The target is the Hpt domain-containing protein from Dyella.

Target sequence: MRPVPAHRSSLIHSAEAREIFISGCEADLKVIRRAQRSRDKDSLFRRLHALRGALIVFGETETAVLCEHAEEDLRRHSVSTCAATLRHFEEAIRAVIEIYKRCHGCDGARRRDQQTGRDRL

Starting minibinder: SKKEKLENKIEGLEIWWKRIQKLIDVLTRLKEEQIEAEAKGKPSGKETISDLESDLLKLMKMRNKISKKIEKLREKLKELQ

Predicted structure:
């Protein structure tokens, strides 16, 4: 994936698109947990690949890199050996999901004209 | 079984294809709205038409890759039947 979505994806501004991301990623994470327990590498690879695609189109580049690392780890090692890498990725994507559920997280701190331009130069 | 593994893989790709199609529909609608707004002299200021078209192209490329993979897997499935 070489250019990364360099910018903000247009998708993140749509509540409908964010809901598609949230519900899809939550469903895929359930499949991933089941596949980990059954040590089903094929299922893990397919779902990780789909999740990386979703992260890239939404511009979540940092989490997409973690997904790629998990895929690489699975190519080299057993499912059991990759548990920490998969957990790290899962924690990262769940953080993204939580931000999307809360409609940007930082809207409460938006500039309500409390900025004074104090370091205008 | 080999047949069941192929069927499961196709099913997963079809789910992903449908999600991408929904995202394409969202951006298509937003692009149409931005075109209409600009024709009326009232651009919303959120996204440019060029940004929306770039994102649509990326999604369409991804959808096309998935479609080709599904087609290839369905041909393999036919050989097992």

All structures and binding changes here are computed predictions, and none has been confirmed by measurement.

## Candidate 1: Positions 55 and 59

Is the D55V, L59Y variant a stronger binder than the starting design, our first reference?

Result: No, it is predicted to be much weaker. In the binder's second helix, Asp55 hydrogen-bonds to target Ser10, and Leu59 rests against target Val57. The variant has no reliable docked position, so its contacts are unknown. Valine cannot form those side-chain bonds and tyrosine needs more room, so either could be responsible.

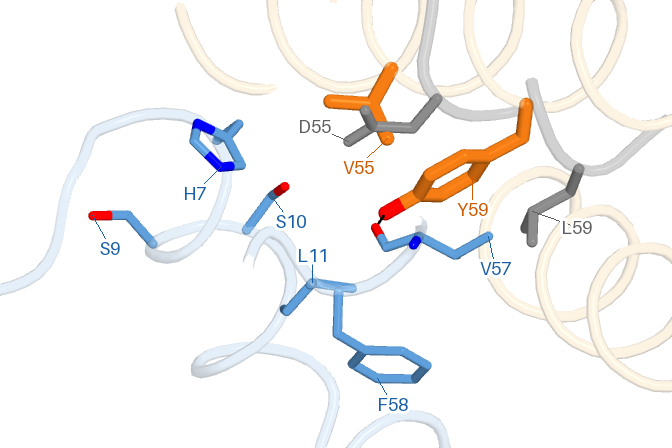
D55V and L59Y near target Ser10 and Val57, with old side chains gray, new ones orange and target residues blue. The close-ups each come from a single predicted structure, whose polar contacts are dashed; the text goes by what most predictions agree on, which may be fewer bonds.

## Candidate 2: Positions 9, 51 and 52

Is there any binding penalty from K9I, D51E and L52A?

Result: Yes, a large predicted penalty. In the first helix, Ile9 meets target Arg46 as lysine did, while positions 51 and 52 still only graze target Ser10. Elsewhere, binder Leu27 and Glu47 stop packing against Ser10, and Glu47 loses its hydrogen bond to target His13. These indirect losses may explain the drop.

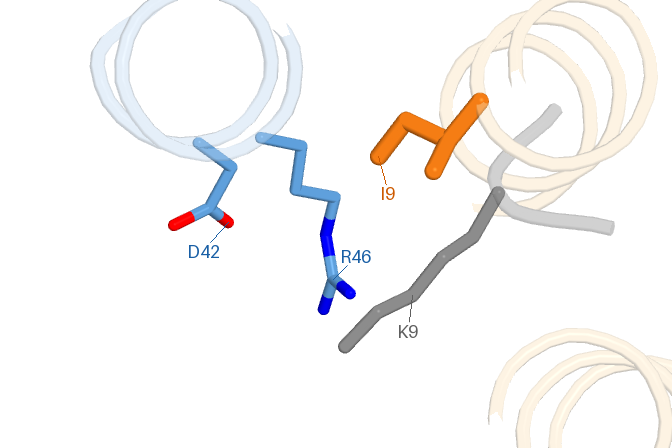
K9I beside target Asp42 and Arg46.

## Candidate 3: Positions 22 and 29

Suppose we swap in K22L and R29H. Is that an upgrade for binding?

Result: No, a steep downgrade in the prediction. In the first helix, Leu22 barely reaches target Ile20, which lysine lay against. His29, shorter than arginine and mostly uncharged, gives up a salt bridge to target Glu16. Binder Glu47 also loses its bond to target His13.

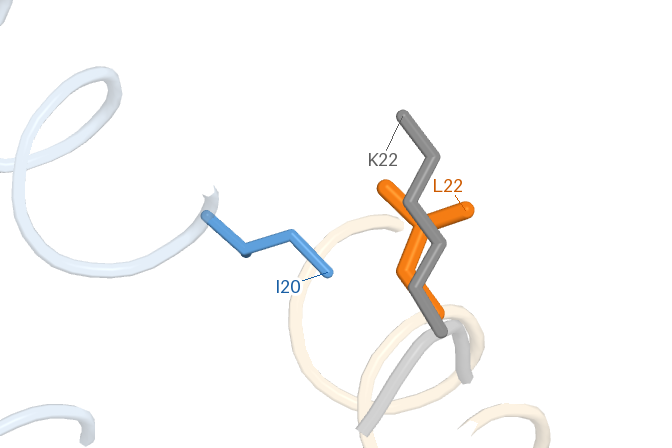
K22L beside target Ile20.

## Candidate 4: Positions 12, 16 and 48

Relative to the reference, is the G12A, W16N, T48P variant a tighter or looser binder?

Result: Tighter, as modelled. Contacts do little to explain it. Binder Trp16 covered target Ala50, Gly53 and Ala54, whereas Asn16 just brushes Ala50. Ala12 gains slight contact with target Arg46 and Arg47, and loop position 48 stays off the target. Alanine favors a helix more than glycine does, which may help. All three swaps enter the reference.

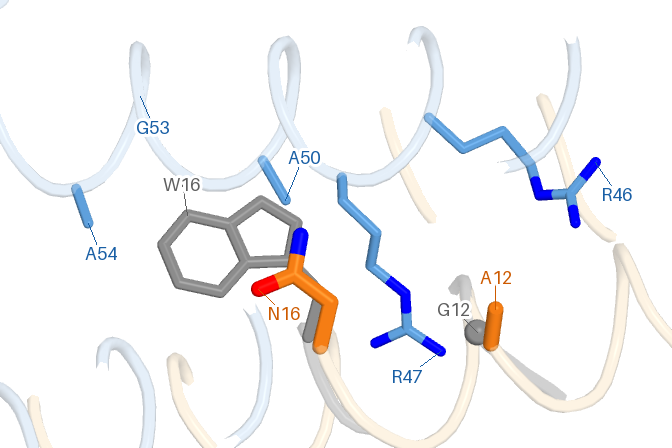
W16N and G12A near target Arg46, Arg47, Ala50, Gly53 and Ala54.

## Candidate 5: Positions 16, 23 and 58

How does the N16M, L23I, K58D variant bind compared with the reference?

Result: It is expected to bind far more weakly. Yet Met16 gains packing on target His49 and Ala50, and Asp58 forms a salt bridge with target Arg8. Ile23 keeps leucine's contacts with target Leu11, Ile20 and Phe58 but misses Ala17. Branching next to the backbone may fit that hydrophobic patch poorly, though contacts elsewhere shift too.

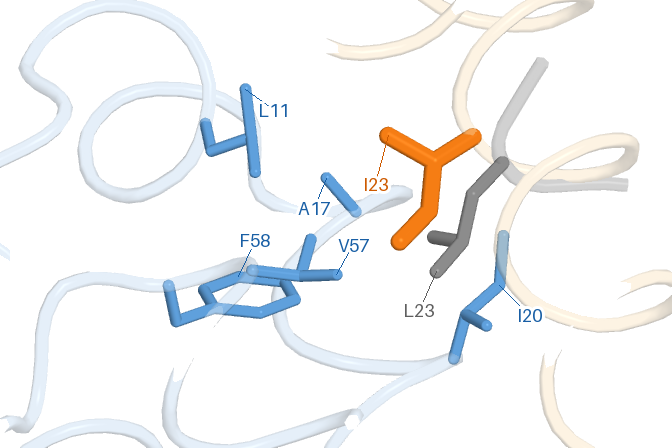
L23I among target Leu11, Ala17, Ile20 and Phe58.

## Candidate 6: Positions 27, 52 and 55

How do L27F, L52W and D55E affect the thermodynamic favorability of binding?

Result: It goes down in the prediction. Phe27 meets target Leu11 as leucine did, but binder Leu23 loses that contact, and Trp52 finds no steady partner. Glu55 touches target Ser10 without aspartate's hydrogen bonds. The charge is unchanged, so the extra carbon may misplace the carboxylate.

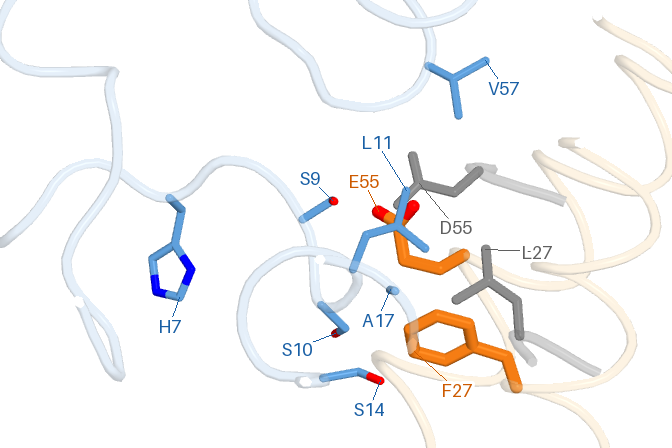
D55E and L27F near target Ser10 and Leu11.

## Candidate 7: Positions 4, 9 and 30

Is the E4Q, K9Y, L30Q variant a stronger binder?

Result: Yes, it is predicted to be stronger. The binder shifts, and its first helix finds new partners. Gln4 reaches target Asp42, which glutamate would tend to repel. Tyr9 settles against target His49, ending lysine's like-charge encounter with target Arg46. Gln30 hydrogen-bonds to target Ser14, which leucine only grazed.

Binder Asn8 also bonds to Asp42, while the second helix loses some packing. The credit cannot be divided, and all three swaps carry forward.

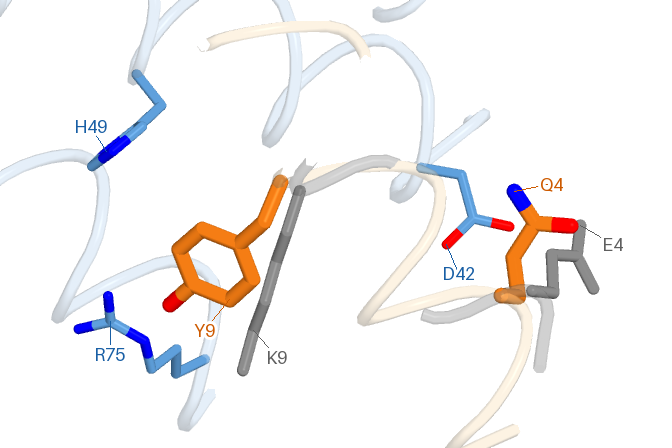
K9Y and E4Q near target Asp42, His49 and Arg75, with the old binder laid onto the new pose.

## Candidate 8: Positions 8 and 11

Do N8L and E11D carry a binding penalty?

Result: Yes, a heavy one is predicted. Leu8 touches target Asp42 and Arg46 but cannot keep asparagine's hydrogen bond to Asp42. The shorter Asp11 loses glutamate's salt bridge to Arg46, and binder Gln4 leaves Asp42. This charged patch seems to need polar partners with enough reach.

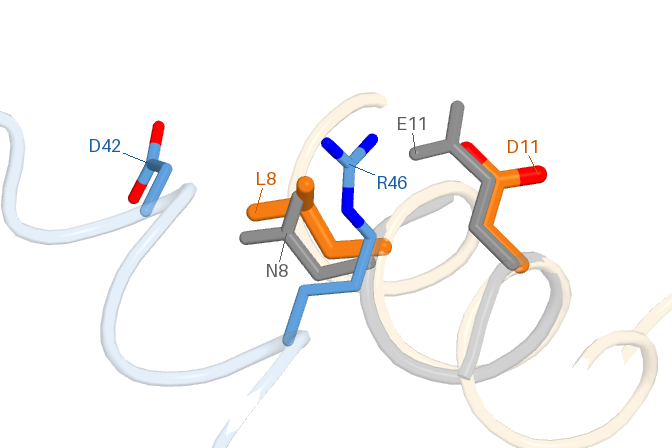
N8L and E11D beside target Asp42 and Arg46.

## Candidate 9: Positions 26, 30 and 55

Would swapping in V26I, Q30R and D55N upgrade binding?

Result: No, it is a predicted downgrade. Ile26 adds target Ile20 to its contact with Glu16, and Arg30 keeps the bond to target Ser14. Asn55 still hydrogen-bonds to target Ser10 but no longer packs against it, and binder Leu27 loses target Leu11. These modest changes leave the cause unclear.

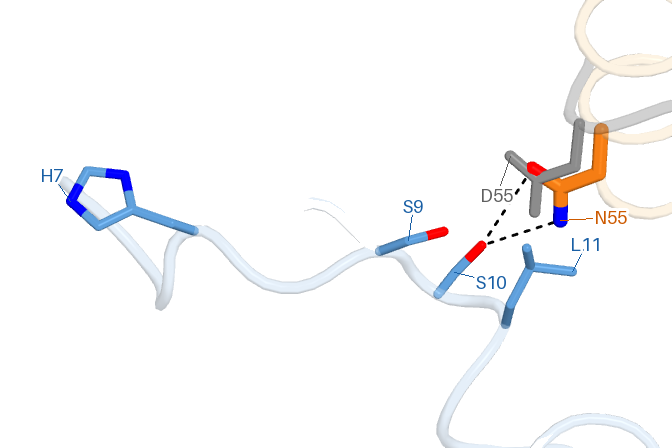
D55N near target Ser10 and Leu11.

## Candidate 10: Positions 20 and 47

Is the I20L, E47L variant tighter or looser than the reference?

Result: Neither; its predicted affinity is about the same. Leu20 rests on target Val57 as isoleucine did, and Leu47, in the loop, takes over glutamate's packing against target His13. Similar contacts fit the similar outcome, and the reference stays.

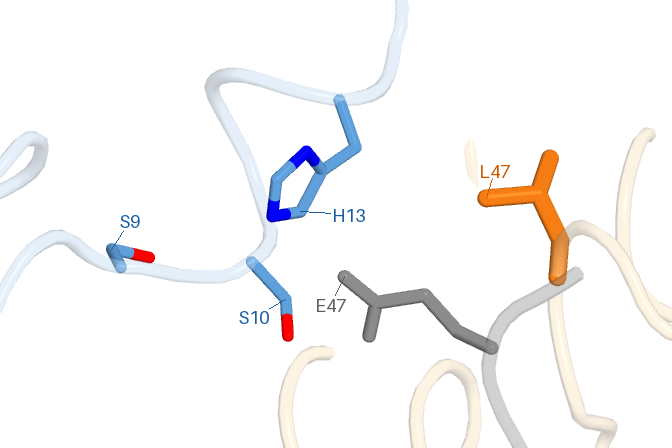
E47L near target Ser10 and His13.

## Candidate 11: Positions 8, 9 and 62

How does binding with N8L, Y9K and M62F compare with the reference?

Result: It is modelled as weaker. Phe62 adds target Gly53 to methionine's contact with Val57. However, Leu8 abandons target Asp42, Lys9 gives up target His49, and binder Glu11 loses its salt bridge to target Arg46. As in candidate 8, leucine at position 8 accompanies a broken polar network.

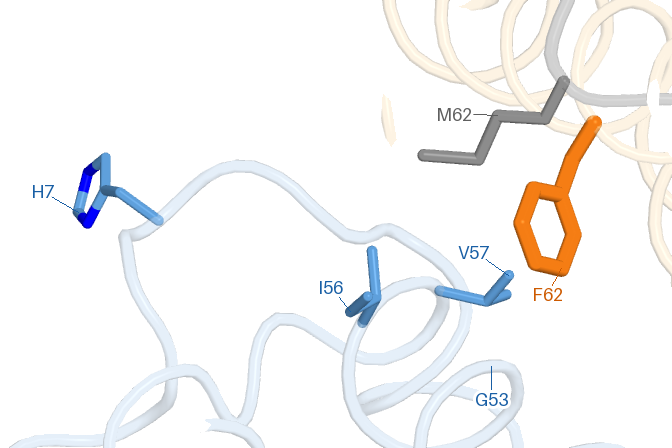
M62F near target Gly53, Ile56 and Val57.

## Candidate 12: Positions 47 and 58

What do E47Q and K58M do to the favorability of binding?

Result: Its computed value goes up. Gln47 keeps the packing on target His13 and adds a hydrogen bond to the backbone of Ser10; unlike glutamate, its amide can donate one. Uncharged Met58 lies against target His7, which lysine barely reached. Binder Gln30 also gains a bond to target Glu16, and binder Asp55 meets target Leu11. Both swaps join the reference.

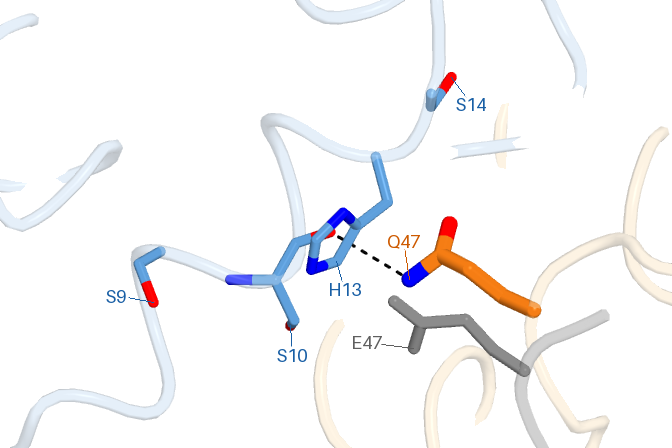
E47Q near target Ser10 and His13.

## Candidate 13: Positions 34, 44 and 45

Does the Q34E, S44K, G45Y variant bind more strongly?

Result: No, it is predicted to bind about as well. These positions, in the first helix and the loop, have no steady target contact before or after, which probably explains their tolerance. The reference is unchanged.

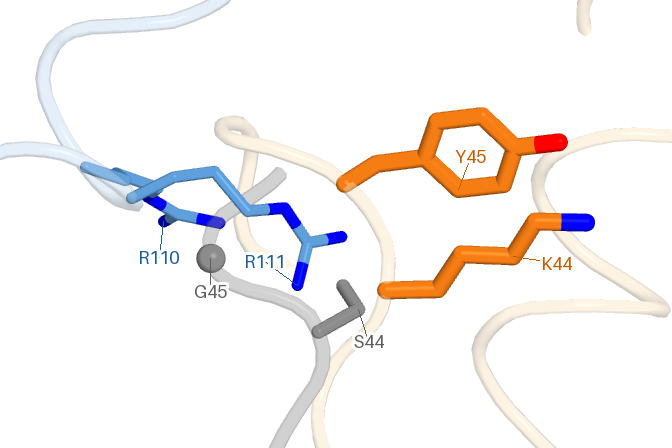
G45Y and S44K with target Arg110 and Arg111, the old binder laid onto the new pose.

## Candidate 14: Positions 44 and 46

Is there a binding penalty from S44K and K46P?

Result: None is predicted, and no bonus either. Lys44 stays clear of the target, and Pro46 only skims target Gly108 and Arg110. The loop appears to accept a rigid proline, but neither swap is kept.

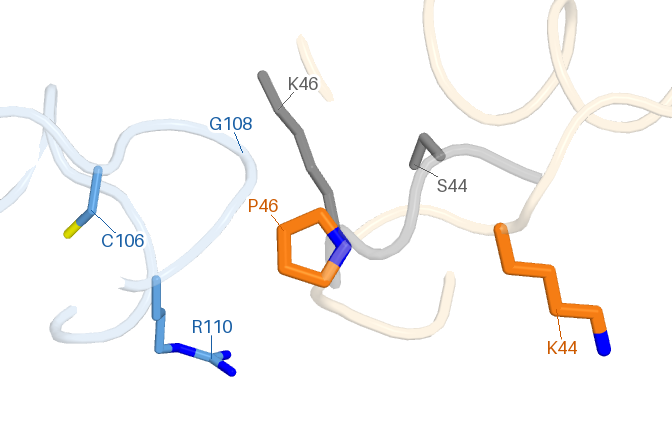
K46P and S44K near target Cys106, Gly108 and Arg110.

## Candidate 15: Positions 46 and 51

Suppose K46P comes with D51E. Is that an upgrade?

Result: No, more of a wash in the prediction. Pro46 grazes target His13. The longer Glu51 touches target Ser10 and hydrogen-bonds to His13, where aspartate had no steady contact. An exposed bond competes with water, so it may add little. The reference holds.

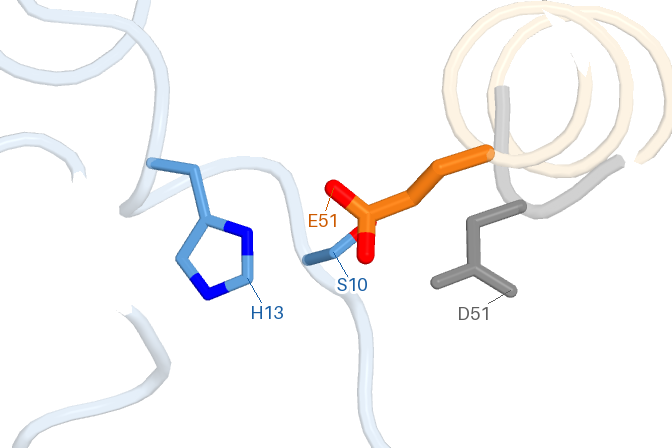
D51E beside target Ser10 and His13.

## Candidate 16: Positions 19 and 27

Does the R19W, L27F variant bind more tightly or more loosely?

Result: More loosely, as computed. Trp19 spreads across target Ile20, Phe21, Gly24, Cys25 and Ala54, and Phe27 adds target Ser14 and Ala17. But arginine's salt bridge to target Asp28 and hydrogen bond to the Gly24 backbone disappear. Extra packing may not repay those losses, although L27F, also in candidate 6, could contribute.

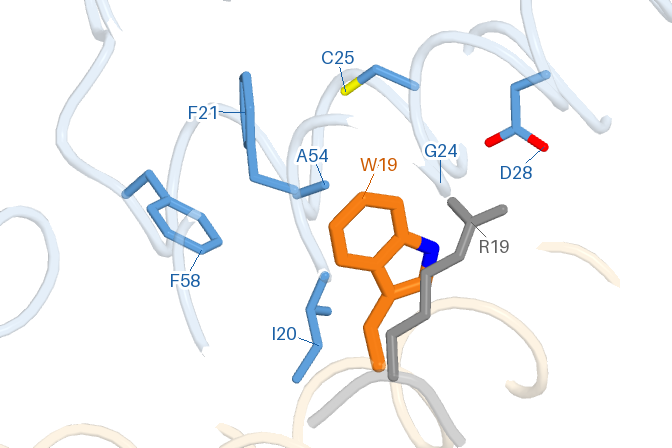
R19W among target Ile20, Phe21, Gly24, Cys25, Asp28 and Ala54.

## Candidate 17: Positions 23 and 62

How does the L23T, M62L variant compare with the reference?

Result: It is expected to bind more weakly. Binder Leu23 sat against target Ala17, Ile20 and Phe58, a patch the small, polar threonine hardly reaches. Leu62 only brushes target Val57, where the longer methionine packed. Both swaps thin the hydrophobic contact, a likely cause.

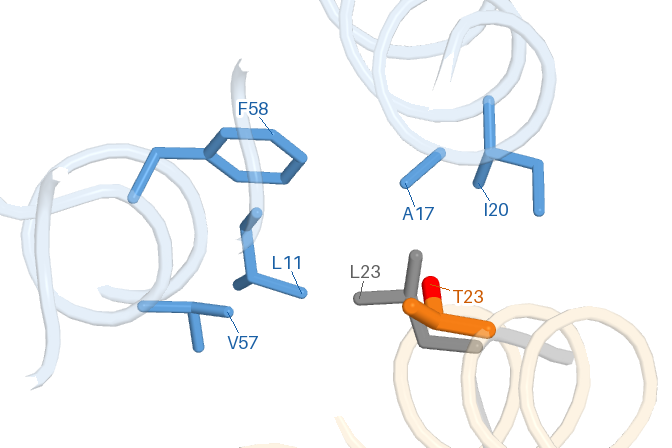
L23T among target Leu11, Ala17, Ile20 and Phe58.

## Candidate 18: Positions 4, 9 and 58

How is the favorability of binding affected by Q4K, Y9E and M58R?

Result: It is essentially unaffected in the prediction. Lys4 still touches target Asp42 but brings positive charge near target Arg46. Glu9 loses tyrosine's hydrogen bond to target Arg75 and most contact with His49. Arg58 trades packing on target His7 for a bond to the Val57 backbone. Gains and losses may cancel, and the reference stays.

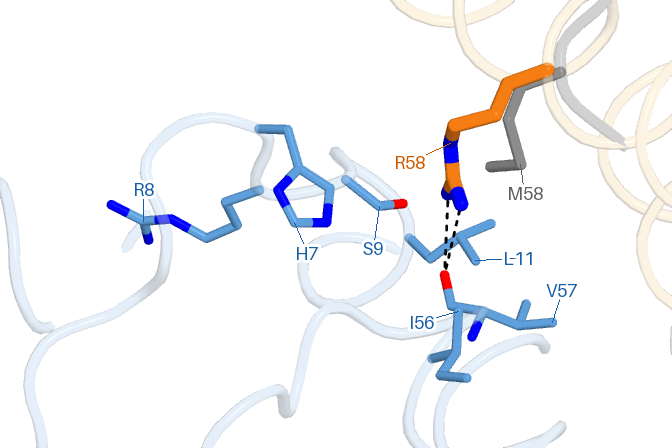
M58R near target His7, Ile56 and Val57.

## What the target wants

Candidate 12 is the best design, with a confidently modelled interface and far better predicted binding than the start. It carries E4Q, K9Y, G12A, W16N, L30Q, E47Q, T48P and K58M.

Final sequence: SKKQKLENYIEALEINWKRIQKLIDVLTRQKEEQIEAEAKGKPSGKQPISDLESDLLMLMKMRNKISKKIEKLREKLKELQ

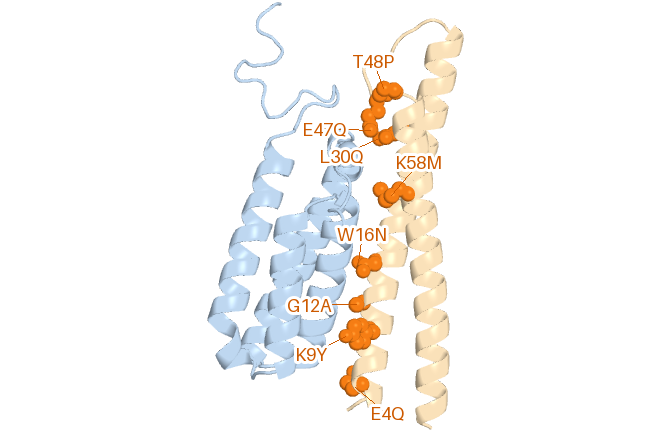
The final complex, with the target pale blue, the binder pale orange and side chains that differ from the start as orange spheres.

Every candidate combines swaps, so individual preferences are inferences. The predictions favor a hydrophobic center: binder Leu23 against target Ala17, Ile20 and Phe58, Leu27 and Leu59 against target Leu11, and Met62 with isoleucine or leucine at position 20 against target Val57.

Around it, they favor well-placed polar groups. Binder Asn8 and Glu11 serve the target's Asp42 and Arg46 patch, Arg19 pairs with target Asp28, and Arg29 with target Glu16. Binder Gln30 bonds to target Ser14 and Glu16, while Gln47 and Asp55 hold target Ser10. Small Ala12 and Asn16 fit beside target Ala50. Binder positions 4, 9 and 58 allow some variety, and 34 and 44 to 46 appear forgiving.

The predictions argue against replacing Asp55, putting isoleucine or threonine at 23, shortening the reach of 11 or 29, and trading the polar bonds at 8 or 19 for hydrophobic bulk.